# Designing an antibody Fv against a STAS domain protein

The target is a STAS domain-containing protein from Gammaproteobacteria.

Target sequence: MSGARIVKRQQDELRVEGDLVFETVGPLLSEGVSLFGGGSRITIDLAGVGAIDSAGVALLLEWLSRARERGCSIAFRDVPDALWRIARLSNLDSLLPVAD

Starting Fv, with the heavy (H:) and light (L:) chains each numbered sequentially and target residues left unprefixed: VH: EVQLQESGPSLVKPSQTLSLTCSVTGDSYKNVRQSWIRKFPGNKLEYMGYIFTKTDIYYHPSLKSRISITRDTSKNQYYLQLNSVTTEDTATYYCAREQLKYWGQGTSVTVSS VL: DIVLTQSPATLSVTPGDSVSLSCRASQSIDFFLHWYQQKSHESPRLLIKYANMLRSGIPSRFSGSGSGTDFTLSINSVETEDFGMYFCQQSDSLPPTFGGGTKLEIK

All structures and binding effects here are model predictions, so experiments might show something different.

## H:K54D

The H:K54D variant is predicted to bind the target better than the starting design. The replacement reverses a charge in CDR-H2, where neither lysine nor aspartate makes lasting contact with the target. Elsewhere, L:D92 loses its salt bridge to the target's R85. The contacts don't explain the gain, but H:K54D becomes part of the baseline.

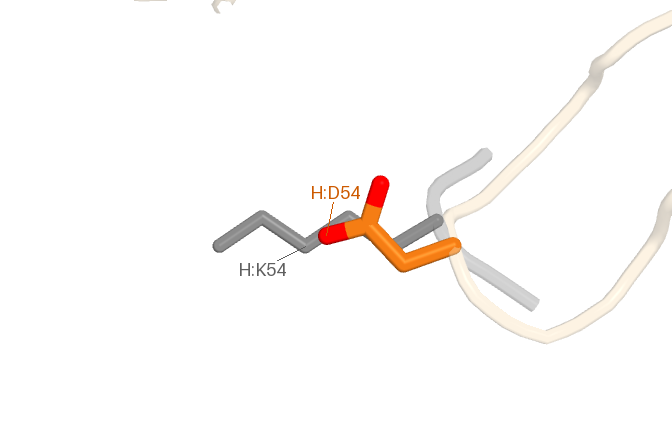
H:K54D, with no target residue near enough to draw; close-ups show the old side chain in gray, the new one in orange and target residues in blue. Only one of the repeated predictions is pictured each time, with dashes for its possible hydrogen bonds; a bond that most other predictions lack is treated as absent in the text.

## H:R33V

If H:R33V is introduced, predicted binding weakens sharply. In the baseline, this CDR-H1 arginine hydrogen-bonds to the backbone of V49, in a target loop. Valine is much shorter and has no side-chain donor, which may be why the variant has no reliable placement on the target. The arginine stays.

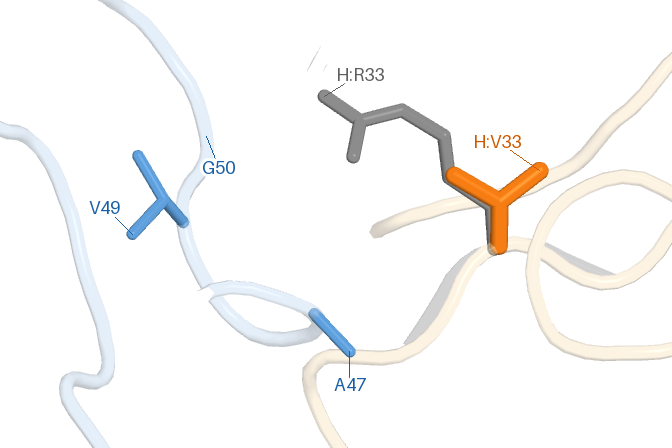
H:R33V laid onto the baseline pose, beside the target's A47, V49 and G50.

## L:Y50M/L:S91D

L:Y50M/L:S91D — predicted call: far worse. L:Y50, in CDR-L2, hydrogen-bonds to D81 and the V79 backbone while resting against W84. L:S91, in CDR-L3, also hydrogen-bonds to D81, and makes a backbone hydrogen bond with R85.

The variant cannot be positioned with confidence. Methionine lacks tyrosine's ring and hydroxyl, and aspartate would put a negative charge next to D81. Either could be responsible, and neither is kept.

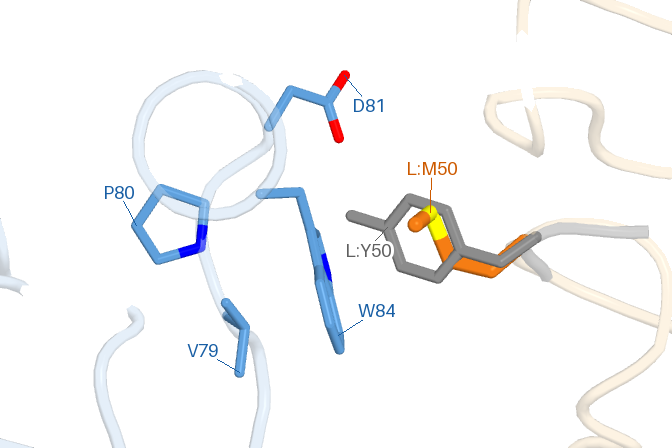
L:Y50M laid onto the baseline pose, with the target's V79, P80, D81 and W84.

## L:Y50I

The L:Y50I variant is expected to bind far worse, and its binding geometry is uncertain. Changing this position alone is therefore enough to do damage. Isoleucine is hydrophobic, but it offers neither a flat ring for W84 nor a polar tip for V79 and D81, so greasy bulk seems a poor substitute. The baseline keeps its tyrosine.

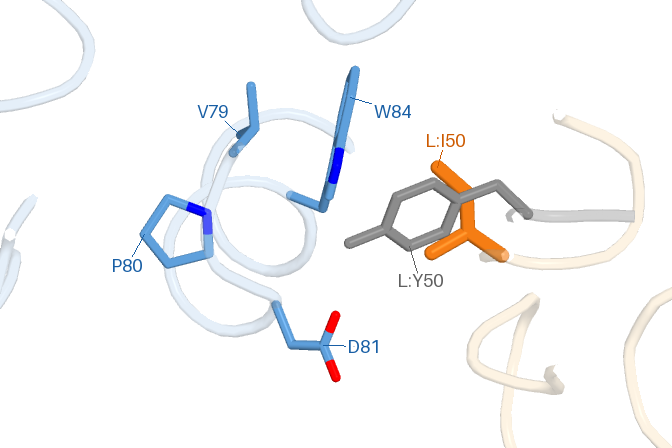
L:Y50I near the target's V79, P80, D81 and W84.

## H:F52Q/L:R55Y

With H:F52Q/L:R55Y introduced, modelled binding drops steeply. H:F52, in CDR-H2, lies across G48, V49 and G50, where the glycines leave backbone exposed for a flat ring to cover. L:R55, in CDR-L2, only grazes D100.

No dependable arrangement of the complex emerges. Losing the phenylalanine is the likelier cause, given its closer involvement, but the pair doesn't separate the two effects. Both replacements are dropped.

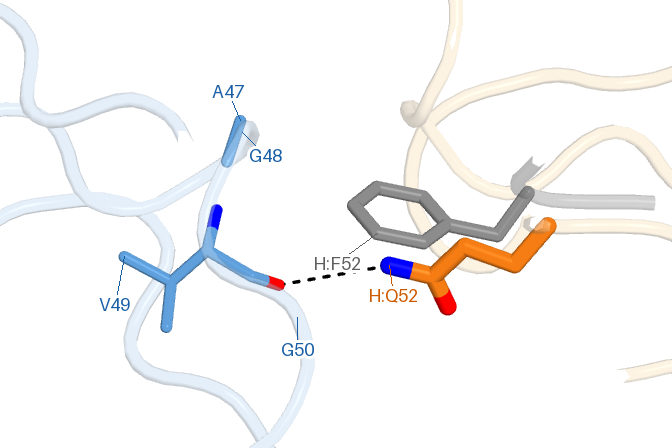
H:F52Q beside the target's A47, G48, V49 and G50.

## H:K30T/H:D56N

H:K30T/H:D56N — predicted call: better. A lysine in CDR-H1 and an aspartate in CDR-H2 both become neutral polar residues, leaving the net charge unchanged. Neither position touches the target consistently, before or after, so the contacts offer no explanation. Both replacements join H:K54D in the baseline, and the credit belongs to the pair.

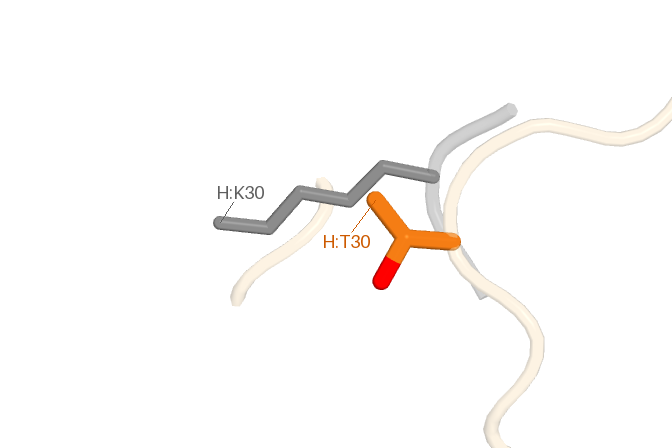
H:K30T, with no target residue close enough to be drawn.

## L:Y50E

The L:Y50E variant is predicted to bind far worse, with no trustworthy pose. Glutamate is polar, but its carboxylate normally accepts hydrogen bonds, so it is ill suited to taking over tyrosine's bonds to D81 and the V79 backbone. It would also bring like charge toward D81 and remove the ring that rests against D81 and W84. The baseline is unchanged.

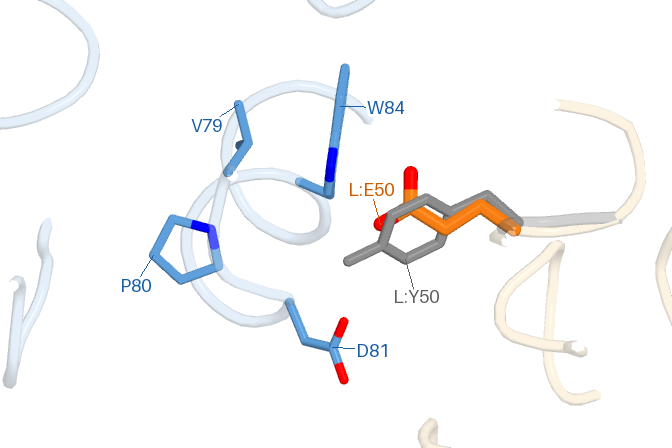
L:Y50E laid onto the baseline pose, near the target's V79, P80, D81 and W84.

## L:F32W

Introducing L:F32W is expected to weaken binding greatly. This CDR-L1 phenylalanine nestles against D81, W84 and R85 on a target helix. Tryptophan keeps the aromatic character, yet the variant has no well-defined position on the target. The space may be fitted to a single ring and too tight for the larger indole. Phenylalanine stays.

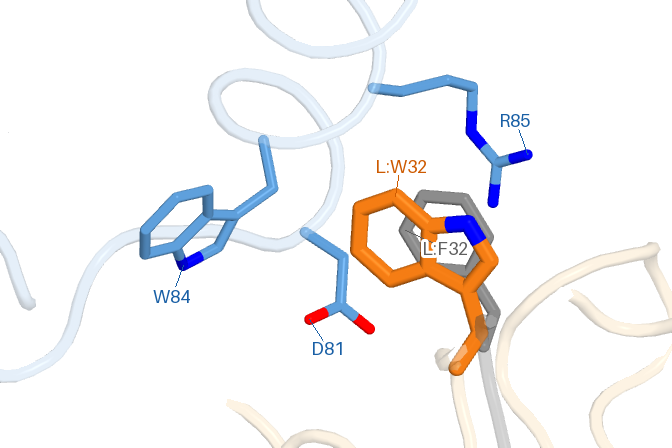
L:F32W against the target's D81, W84 and R85.

## L:Y50W/L:S91D

L:Y50W/L:S91D — predicted call: far worse. Both original residues hydrogen-bond to D81, and once they are replaced the complex is no longer modelled reliably. Tryptophan supplies a ring and a donor, though in a different geometry from tyrosine, while aspartate again risks repelling D81. Since L:S91D has appeared only alongside a replacement of L:Y50, its own cost is unknown. Neither is carried forward.

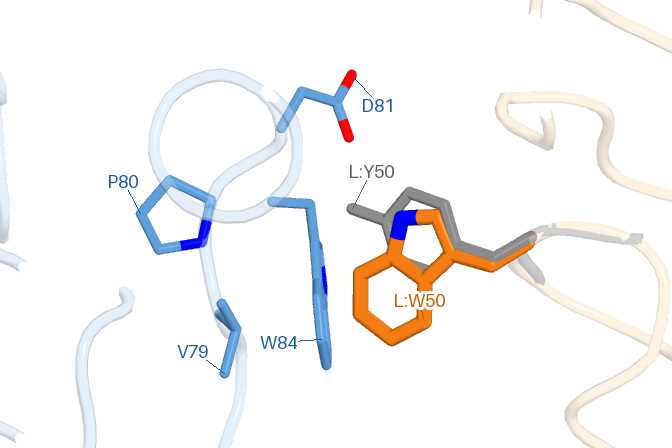
L:Y50W laid onto the baseline pose, with the target's V79, P80, D81 and W84.

## L:Y50F

The L:Y50F variant binds far worse in the prediction, and its placement is unresolved. This is a revealing comparison, because phenylalanine differs from tyrosine only by the hydroxyl. The ring could still lie against D81 and W84, but it cannot hydrogen-bond to D81 or the V79 backbone.

A need for a precisely positioned hydroxyl would fit this result and those with methionine, isoleucine, glutamate and tryptophan. Tyrosine remains in the baseline.

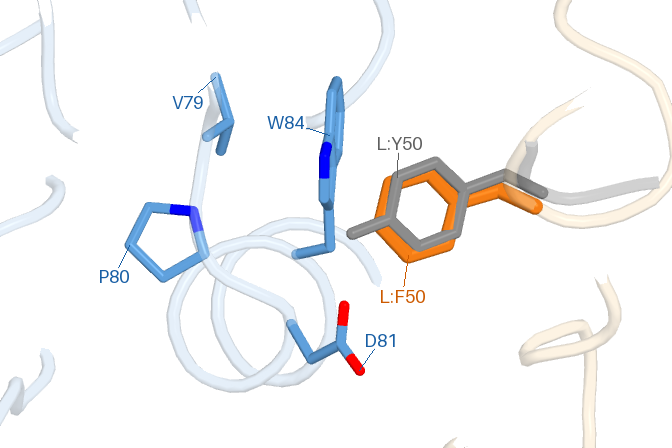
L:Y50F beside the target's V79, P80, D81 and W84.

## L:F32K

If L:F32K is introduced, computed binding falls sharply and no convincing pose is found. Lysine could in principle pair with D81, but it would also sit near the positive R85, and its flexible chain gives W84 no flat surface. Together with L:F32W, this suggests that the site selects for both the size and the shape of phenylalanine, which is retained.

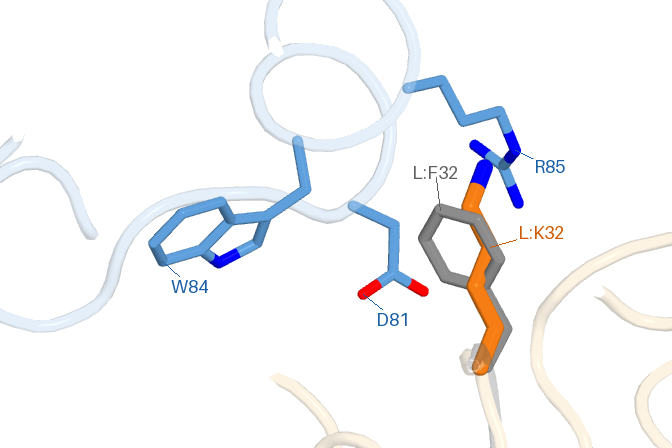
L:F32K laid onto the baseline pose, with the target's D81, W84 and R85.

## L:L54Y

L:L54Y — predicted call: worse. The CDR-L2 leucine only brushes D100, and the tyrosine makes no persistent target contact. Over in CDR-H3, H:Q99 loses its hydrogen bond to the D81 backbone. The bulkier residue may shift the neighbouring loops without adding anything of its own, so the baseline keeps leucine.

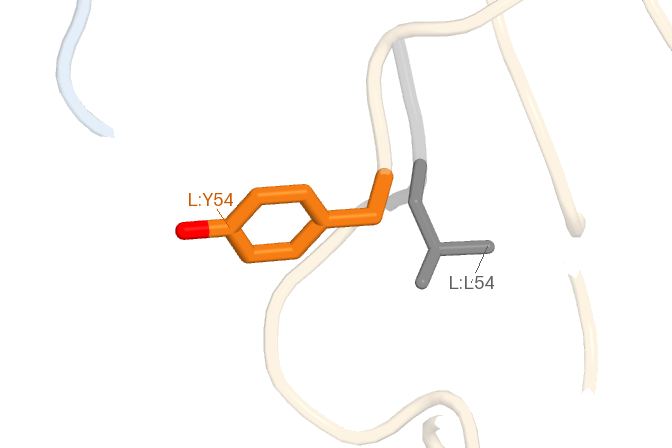
L:L54Y, with no target residue within drawing range.

## H:E98T

The H:E98T variant is predicted to bind far better. The original CDR-H3 glutamate touches A47 but holds its negative charge close to the target's D78. Threonine, smaller and neutral, sits directly against D78, and the adjacent H:Q99 gains contact with P80.

Removing the repulsion plausibly lets the loop settle closer to this stretch of the target, outweighing the lost contact with A47. H:E98T enters the baseline.

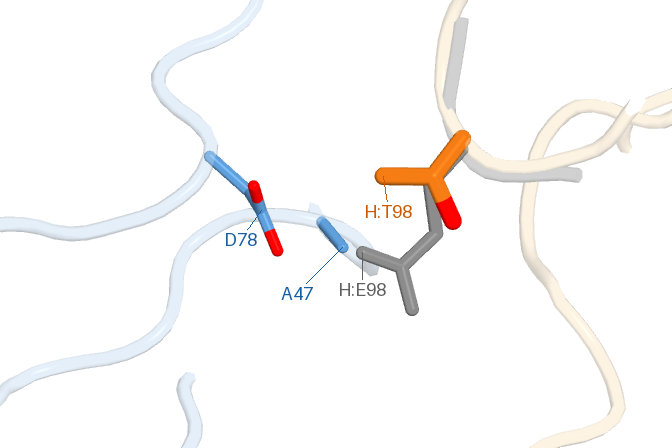
H:E98T with the target's A47 and D78.

## L:S56W

With L:S56W introduced, binding is expected to stay about the same. The CDR-L2 serine already touches D100, the target's last residue. Tryptophan keeps that contact and adds a backbone hydrogen bond to it, something that needs no large side chain. This edge of the interface appears to tolerate bulk without rewarding it, and serine stays.

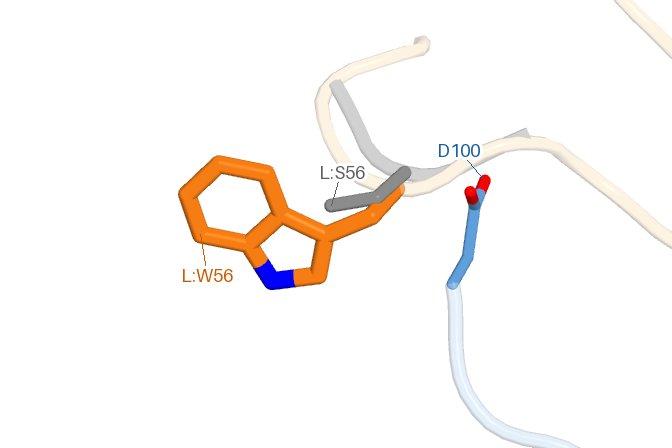
L:S56W next to the target's D100.

## L:P96L

L:P96L — predicted call: no real difference. Neither proline nor leucine at this CDR-L3 position is in regular contact with the target. Leucine allows more backbone freedom and adds hydrophobic surface, but apparently reaches nothing useful. The replacement is not adopted.

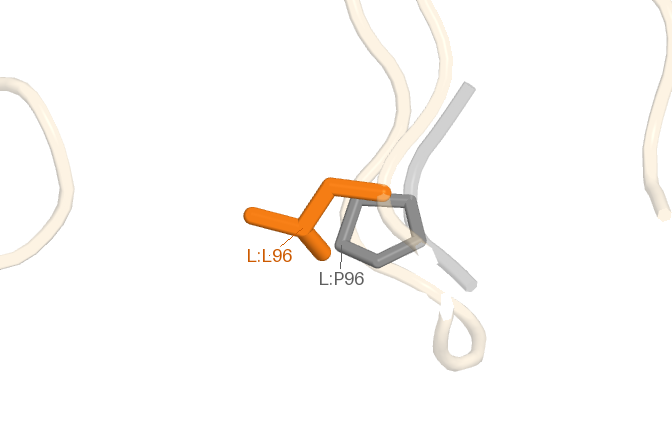
L:P96L, with no target residue near enough to show.

## The design with H:K30T/H:K54D/H:D56N/H:E98T

The best design overall carries these four heavy-chain replacements and the original light chain. It is predicted to bind far better than the starting Fv, and its interface is modelled with confidence.

Final sequence: VH: EVQLQESGPSLVKPSQTLSLTCSVTGDSYTNVRQSWIRKFPGNKLEYMGYIFTDTNIYYHPSLKSRISITRDTSKNQYYLQLNSVTTEDTATYYCARTQLKYWGQGTSVTVSS VL: DIVLTQSPATLSVTPGDSVSLSCRASQSIDFFLHWYQQKSHESPRLLIKYANMLRSGIPSRFSGSGSGTDFTLSINSVETEDFGMYFCQQSDSLPPTFGGGTKLEIK

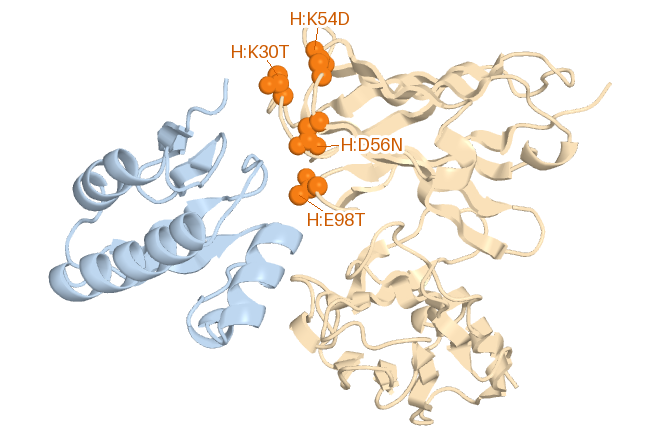
The whole final complex, with the target in pale blue, the binder in pale orange and side chains that differ from the start as orange spheres.

## What this target wants from a binder

The predictions favor aromatic residues fitted closely to the helix bearing D81, W84, R85 and R88. L:Y50 needs to be tyrosine, apparently so that its hydroxyl can reach D81 and the V79 backbone while its ring meets W84. L:F32 does best as phenylalanine, with both a larger ring and a positive chain faring poorly. Around them, L:S91 hydrogen-bonds to D81, L:F31 and L:M53 lie against W84, and L:D30 forms a salt bridge with R88.

Near D78, the predictions favor a small neutral residue at H:98 over an acid. In the final model, H:K101 supplies the complementary charge for D78, while H:Q99 hydrogen-bonds to the backbones of V79 and D81.

At the G48–G50 loop, the flat ring of H:F52 looks worth keeping, although it was only replaced as part of a pair. Arginine is strongly preferred to valine at H:33, even though its bond to V49 is not among the final model's contacts. The heavy-chain replacements at positions 30, 54 and 56 are favored too, the first and last only as a pair, for reasons the contacts leave open.

The changes to avoid, on these predictions, are removing the L:Y50 hydroxyl, reshaping L:F32 and placing negative charge beside D78 or, less certainly, D81. Extra bulk at the margins brings no predicted benefit at L:56 or L:96, and comes at a cost at L:54.